# Designing an antibody against an acyl carrier protein

The surface covered by this antibody is a mostly helical face of an acyl carrier protein from Bacteroidota. Exposed aliphatic side chains lie beside several acidic ones, with lysine-bearing loop segments at one edge.

Target: MEKQELIAKINEVLAEEFEVEIEDITPEANIKSTLMLDSLSLVDMVALIESEFGVKIKGTEVSSILTFEALYDFIYERLA

Starting antibody Fv: VH: QVQLQETGGGLVQPGGSMKISCVTSGFTSSIQLISWVRQSPGKGLEWVAEIVHLPGLETTYYAPSVKGRFTVSRDDSQNMVYLQMNNLRAEDTGIYYCAQVGPLRRDMPYWGQGTTVTVSS VL: DIVLTQTPLTLPVSPGQRATISCRASQSVRDRRSNFLNWYQQKPGQPPKLLVHAATNLASGVPARFSGSGSGTDFTLTIHPVEPEDFATYYCQQHVQIPATFGGGTKLEIK

In silico complex, binder last:
């Protein structure tokens, strides 16, 4: 899957699940504030990524994935 | 498949302490959410505590009725979740279940058989 | 805290009939696109068994005679037709926020 196609799919999945406007999901935007995550819904996001893409995110990793661009890169690098 | 089993219940005096355990197996995700839910004839089902675990990130939650007296913890190496109960009261009497919580769904599809805690003089 | 009020407390029905159990929440249990309202069946000496998640979705292996409906604050579990194995206590539960809470239960009894 091309990286741009992956990015489009990630944004679609996140916008639908968290009921946010897809145009608010930009590479430089902060994930937590854009998706309005708290500690439970952060875990929901991690579970959603695992379910949709097969990519596991550890707690030590999620704390350093602050922007959507970082998330895209993280997922892309781990897809087989 | 996911399996849960509680152990450690019994009789305890008011003001006493007890630690009960939940043995877990069959989890396929690194995400583990486990709740303790108790049941008594007078109060029905009551959510008591929850532990939310990812490797390197762990958060615990408590019902107001037990906050400050109960502590939930987890031991990765033994696949165990514990509930430490201090300053027990008669109203803490009941059957204690551990249940797996679905992270996205926030339902409880898997439950243990329960362990009975009796707080009585 | 979100209080869940179930009605009726006891519901006598005959096998083959329709049973309707209500759960009303003191606040909305909707978050994002989901209603975090679940239904459980419990028989004596057994743990609760998940029947419905997200208000309307049957759990795996649950017969089609069970259905959930509702949104926001008002929810219904319907059993039609009632079978002999369905006589049990039914609980609704919300997990939209901490603390998670359960309804008081509805005992489905043979008429």
């Amino acid at each position: 899957m091309e990286k741009q196609e992956l990015i489009a799919k990630i944004n679609e999945v996140l916008a639908e699940e968290f009921e946010v406007e897809i145009e608010d999901i930009t590479p430089e935007a902060n994930i937590k504030s854009t998706l309005m995550l708290d500690s439970l819904s952060l875990v929901d996001m991690v579970a959603l990524i695992e379910s949709e893409f097969g990519v596991k995110i550890k707690g030590t990793e999620v704390s350093s994935i602050l922007t959507f661009e970082a998330l895209y890169d993280f997922i892309y690098e781990r897809l087989a | 498949q996911v399996q849960l089993q509680e152990t450690g219940g019994g009789l305890v005096q008011p003001g006493g302490s007890m630690k009960i355990s939940c043995v877990t197996s069959g989890f396929t995700s690194s995400i583990q959410l486990i709740s303790w839910v108790r049941q008594s004839p007078g109060k029905g089902l009551e959510w008591v505590a929850e532990i939310v675990h990812l490797p390197g990130l762990e958060t615990t939650y408590y019902a107001p009725s037990v906050k400050g007296r109960f502590t939930v913890s987890r031991d990765d190496s033994q696949n165990m979740v514990y509930l430490q109960m201090n300053n027990l009261r008669a109203e803490d009497t009941g059957i204690y279940y551990c249940a797996q919580v679905g992270p996205l769904r926030r339902d409880m599809p898997y439950w243990g058989q329960g362990t009975t805690v009796t707080v009585s003089s | 805290d979100i209080v869940l009020t179930q009605t009726p407390l006891t519901l006598p029905v005959s096998p083959g009939q329709r049973a309707t159990i209500s759960c009303r929440a003191s606040q909305s249990v909707r978050d994002r696109r989901s209603n975090f309202l679940n239904w459980y069946q419990q028989k004596p000496g057994q743990p609760p068994k998940l029947l419905v998640h997200a208000a309307t979705n049957l759990a795996s292996g649950v017969p089609a005679r069970f259905s959930g409906s509702g949104s926001g604050t008002d929810f219904t579990l319907t059993i039609h037709p009632v079978e002999p194995e369905d006589f049990a206590t039914y609980y609704c539960q919300q997990h939209v926020q901490i603390p998670a809470t359960f309804g008081g239960g509805t005992k489905l009894e043979i008429k």

All complexes here are computer models, and every binding outcome is a prediction drawn from them. H: and L: mark the antibody's heavy and light chains, each numbered sequentially; unprefixed residues belong to the target. Each design is built on, and compared with, the template, meaning the best design so far.

## H:I31V + H:P55E

This design outperforms the starting antibody in silico and becomes the template. In CDR-H1, the smaller valine keeps isoleucine's contacts with V46 and A47 and adds V43. In CDR-H2, glutamate retains the backbone hydrogen bond to G59, loses the one to T60, and forms a salt bridge with K58. Either the nonpolar fit or the charge pairing could explain the gain.

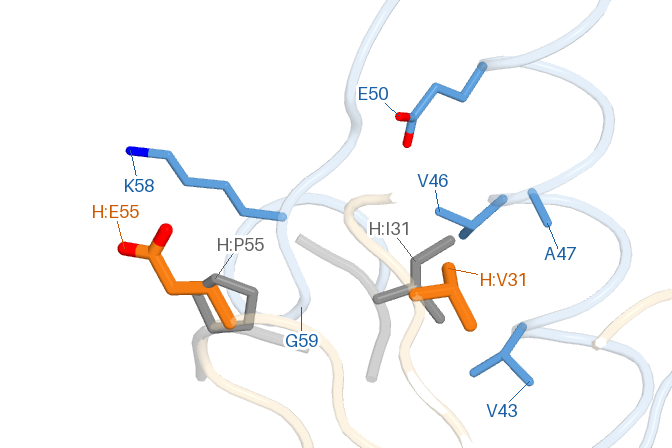
H:I31V and H:P55E with V43, V46, A47 and K58; close-ups show old side chains in gray, new ones in orange and target residues in blue. Only one of the repeated predictions is pictured each time, with dashes for its possible hydrogen bonds; the text goes by what most predictions agree on, which may be fewer bonds.

## H:L33I + L:R30Y

The pair scores above the template and is carried forward. Position H:33, in CDR-H1, has no steady target contact with either side chain. In CDR-L1, L:R30 has by now lost its initial salt bridge to E19, and tyrosine supplies a hydrogen bond to that glutamate. This may help, though an indirect effect of H:I33 is also possible.

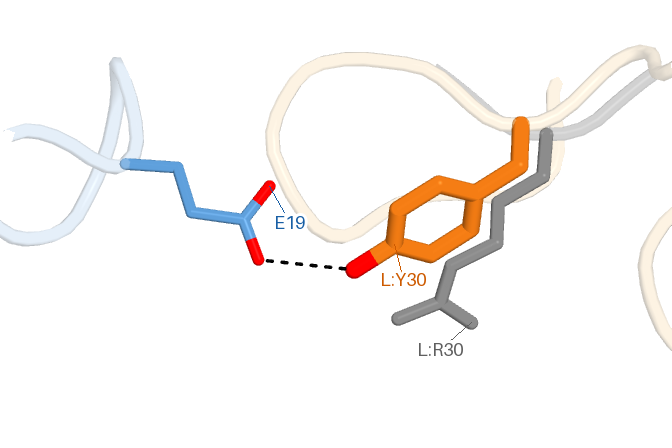
L:R30Y beside E19.

## H:S30P + L:Y30K

These mutations score far below the template. H:S30 hydrogen-bonds to E50, partly through its backbone. Proline, with neither a hydroxyl nor an amide hydrogen, simply rests against E50 and K56. Lysine at L:30 loses the bond to E19 despite its complementary charge. Both losses plausibly contribute.

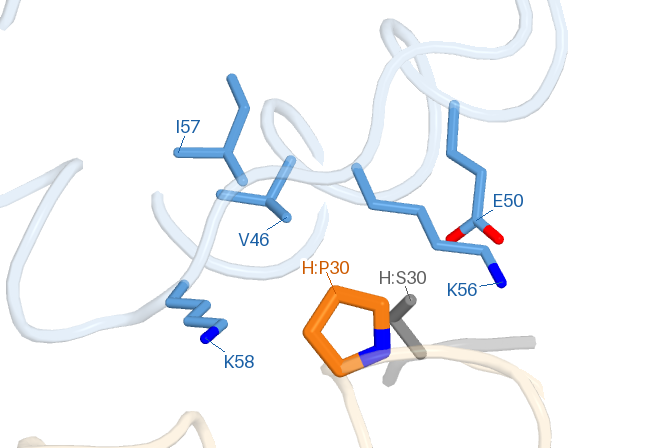
H:S30P near E50 and K56.

## H:R106N + L:Y30R

In silico, this combination underperforms by a wide margin. In CDR-H3, H:R106 forms a salt bridge with D44, whereas the shorter, neutral asparagine makes no lasting contact. Arginine at L:30 fails to hold E19. H:V31 also loses V46 and H:P103 loses A47, suggesting a disturbance that spreads along the helix.

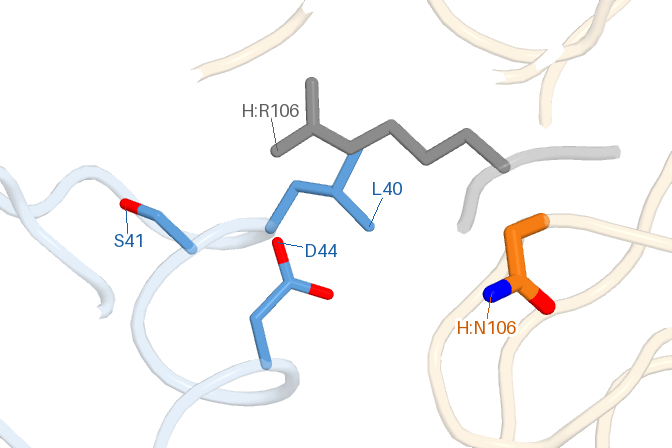
H:R106N with L40, S41 and D44.

## H:V31I + H:L57F

The design scores well below the template. Isoleucine at H:31 touches V43, V46 and A47, just as valine does. In CDR-H2, H:L57 only grazes the target, while phenylalanine presses against S39 and V43. The framework residue H:Y61 loses its hydrogen bond to S39, perhaps because the ring crowds that spot.

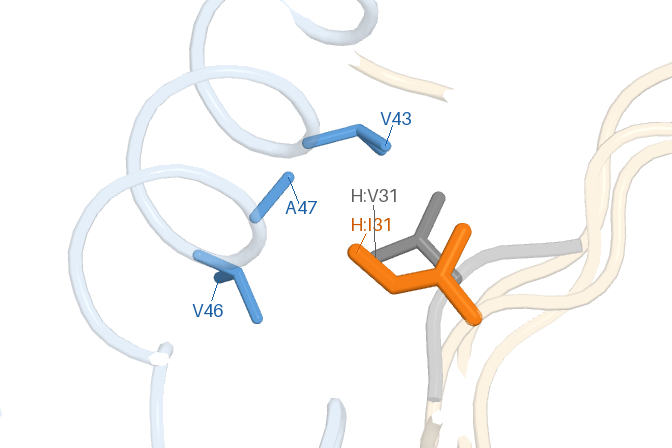
H:V31I against V43, V46 and A47.

## H:V31I + L:Y30F

This version also underperforms in silico, though less severely. Isoleucine again keeps valine's partners. Phenylalanine at L:30 lacks tyrosine's hydroxyl, and the hydrogen bond to E19 disappears. That is a plausible cost, but the extra bulk at H:31 may share the blame.

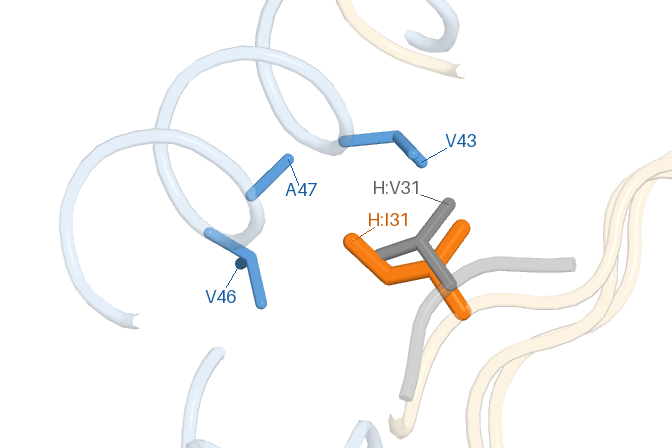
H:V31I with V43, V46 and A47.

## H:R106V + L:Y30R

The result is a score far below the template's. Valine cannot pair with D44 and makes no steady contact, and L:R30 again leaves E19 unengaged. The likely lesson is that D44 needs a long, positive partner, although both replacements of H:R106 share L:Y30R, so its own effect is not isolated.

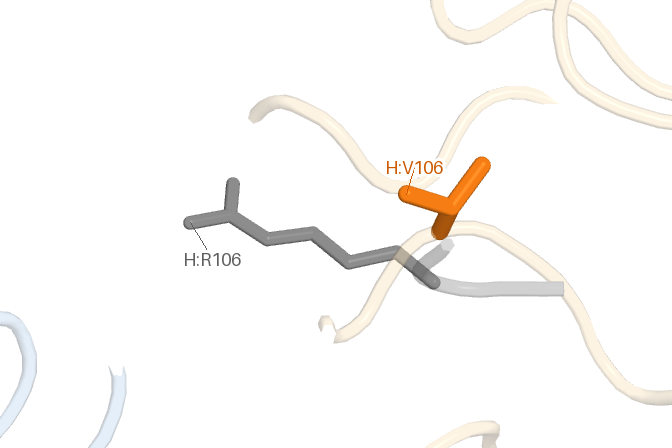
H:R106V, with the template overlaid on the new pose and no target residue near enough to draw.

## L:R32V + L:I98F

Together these score below the template. L:R32, in CDR-L1, lies against F18 and forms a salt bridge with D44; valine gives up both and touches E19 instead. In CDR-L3, phenylalanine makes fuller contact with L40 than isoleucine does. Any benefit from the ring appears too small to offset the lost charge pair.

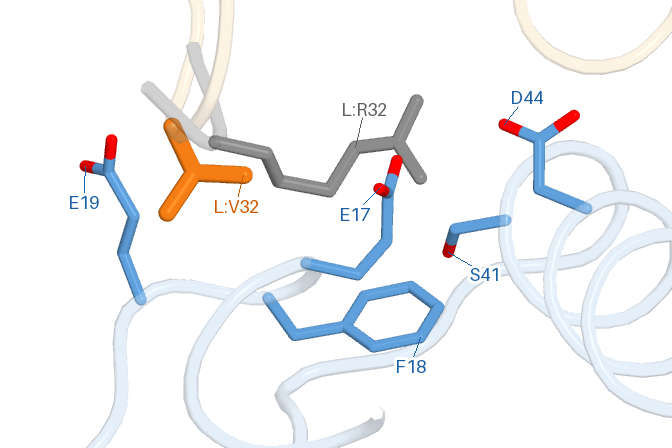
L:R32V among F18, E19 and D44.

## H:G56F + H:L104F

This design underperforms heavily in silico, and its binding pose is too uncertain to interpret. In the template, H:G56 of CDR-H2 skims G59 and T60, while H:L104 of CDR-H3 nestles against D44, A47 and L48. An aromatic ring may be too large for either site.

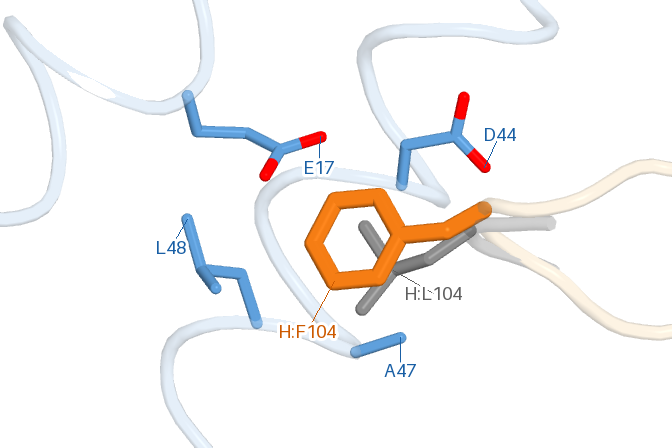
H:L104F, overlaid on the template's pose, with E17, D44, A47 and L48.

## H:P103I + L:I98R

The score falls far below that of the template. Isoleucine at H:103 keeps proline's contact with A47, but neighboring H:L104 loses its own, so proline may help shape CDR-H3. Arginine at L:98 lies against L40, a nonpolar partner that offers nothing to balance its charge.

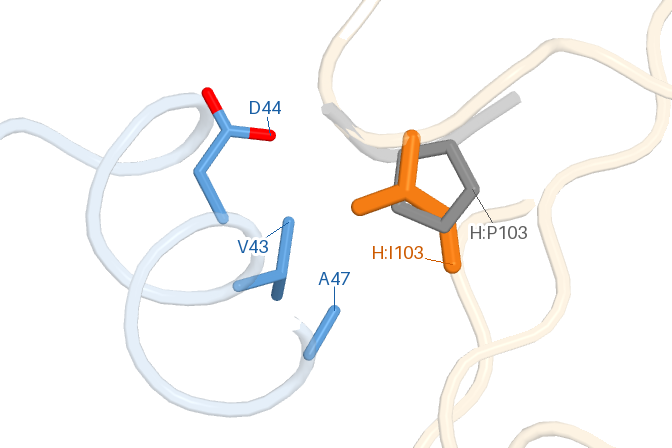
H:P103I near V43, D44 and A47.

## H:S30N + L:R32K

These mutations underperform the template in silico. Asparagine keeps the backbone bond to E50 and reaches K56 and the backbone of I57, but loses serine's other bond to E50. Lysine at L:32 settles along E17, F18 and E19 without the D44 salt bridge. Preserving the charge evidently does not guarantee the same pairing.

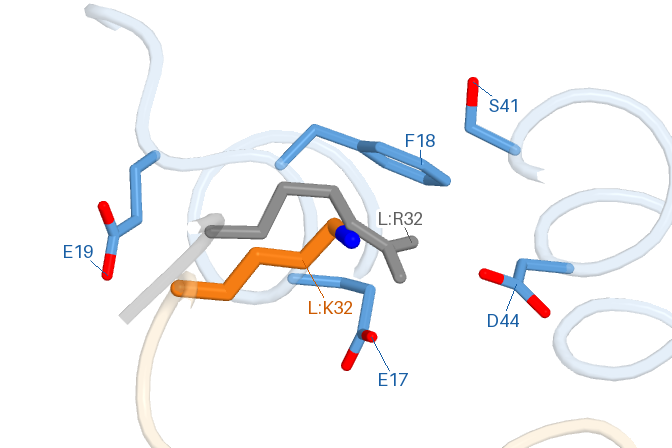
L:R32K with E17, F18, E19 and D44.

## H:I34V + H:G102L

This design scores above the template and replaces it. Neither H:34 in CDR-H1 nor H:102 in CDR-H3 contacts the target steadily, before or after. Elsewhere, H:L104 gains a backbone hydrogen bond to D44, L:R32 shifts toward the F18 backbone and E19, and L:Y30 loses its bond to E19. The gain is probably indirect, perhaps through loop shape.

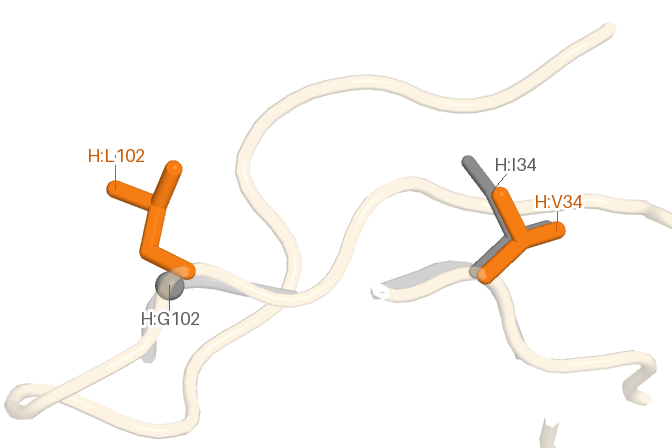
H:I34V and H:G102L, with no target residue close enough to draw.

## H:L54H + H:R106I

The pair scores far below the new template, and no reliable pose emerges. H:L54, in CDR-H2, fits against V46, K58 and G59, where the more polar histidine may sit poorly. Isoleucine at H:106 cannot reproduce arginine's salt bridge with D44. Both explanations rest on the template's contacts alone.

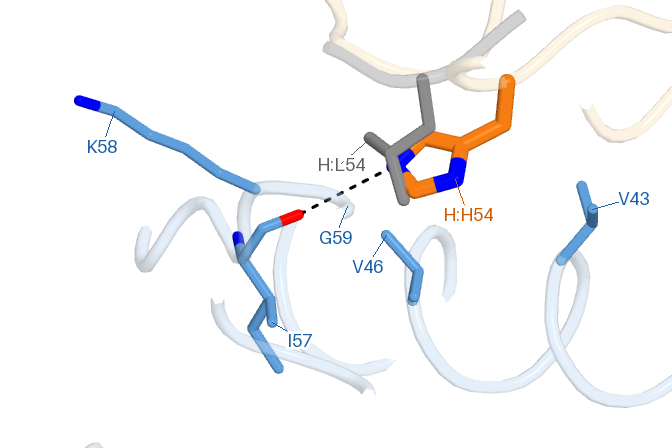
H:L54H near V46, K58 and G59.

## H:G56N + H:L57P

In silico, this design underperforms sharply. Glycine's light touch on G59 and T60 and leucine's contact with G59 vanish, and neither replacement engages the target steadily. H:E55 also loses its backbone bond to G59. Trading flexible glycine away and adding rigid proline probably reshapes CDR-H2.

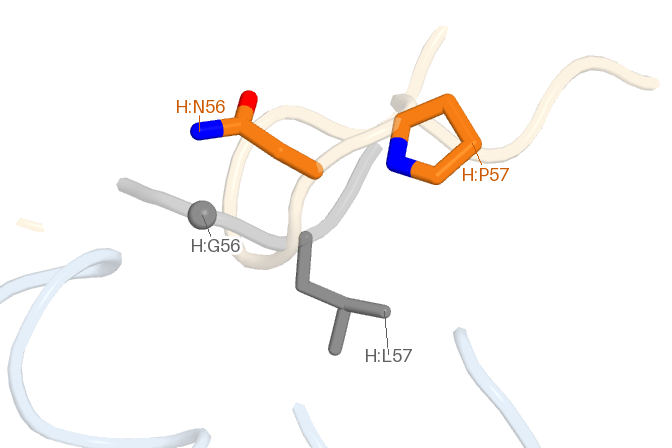
H:G56N and H:L57P, with the template overlaid on the new pose and no target residue within drawing range.

## H:V31L + H:G56T

This combination scores well below the template. Leucine at H:31 keeps V43 but loses V46 and A47, suggesting a poorer shape match. Threonine at H:56 reaches T60, yet H:E55 again loses its backbone bond to G59, consistent with this loop preferring glycine.

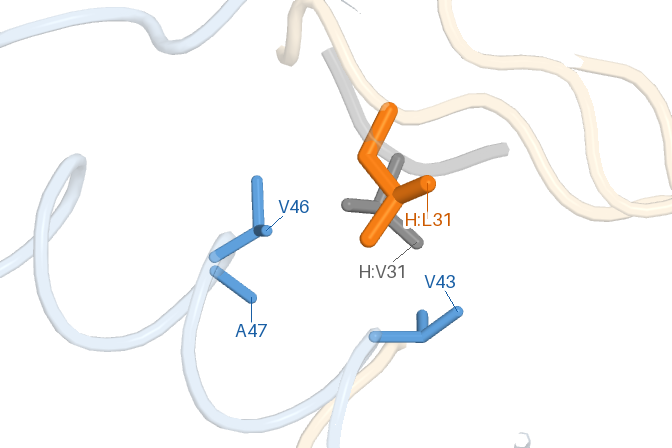
H:V31L beside V43, V46 and A47.

## The resulting antibody

The best design carries H:I31V + H:L33I + H:I34V + H:P55E + H:G102L + L:R30Y. It far outperforms the starting antibody in silico, with a confidently modeled interface.

Final sequence: VH: QVQLQETGGGLVQPGGSMKISCVTSGFTSSVQIVSWVRQSPGKGLEWVAEIVHLEGLETTYYAPSVKGRFTVSRDDSQNMVYLQMNNLRAEDTGIYYCAQVLPLRRDMPYWGQGTTVTVSS VL: DIVLTQTPLTLPVSPGQRATISCRASQSVYDRRSNFLNWYQQKPGQPPKLLVHAATNLASGVPARFSGSGSGTDFTLTIHPVEPEDFATYYCQQHVQIPATFGGGTKLEIK

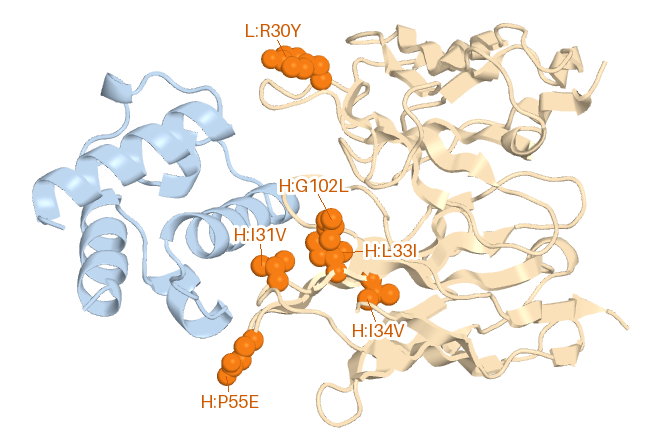
The final complex, with the target in pale blue, the antibody in pale orange and the changed side chains as orange spheres.

## What this target wants

Because mutations come in pairs, individual preferences remain inferences. Along the helix carrying L40, V43, V46, A47 and L48, the predictions favor modest nonpolar side chains: valine at H:31, leucine at H:54 and H:104, proline at H:103 and isoleucine at L:98.

On the acidic side, they favor arginines. H:R106 pairs with D44, L:R33 ends up pairing with E17 and D44, and L:R32 bonds to the backbone of F18 and E19. Serine at H:30 suits E50, and H:Y61 bonds to S39. Tyrosine is the favored residue tried at L:30, although its bond to E19 does not persist.

Near K58, G59 and T60, the models favor glutamate at H:55, with its backbone bonds intact and H:G56 and H:L57 beside it. Away from direct contact, they favor keeping H:I33, H:V34 and H:L102. They disfavor aromatic rings at H:56, H:57 or H:104, larger side chains at H:31, and replacing H:G56, H:R106 or L:R32.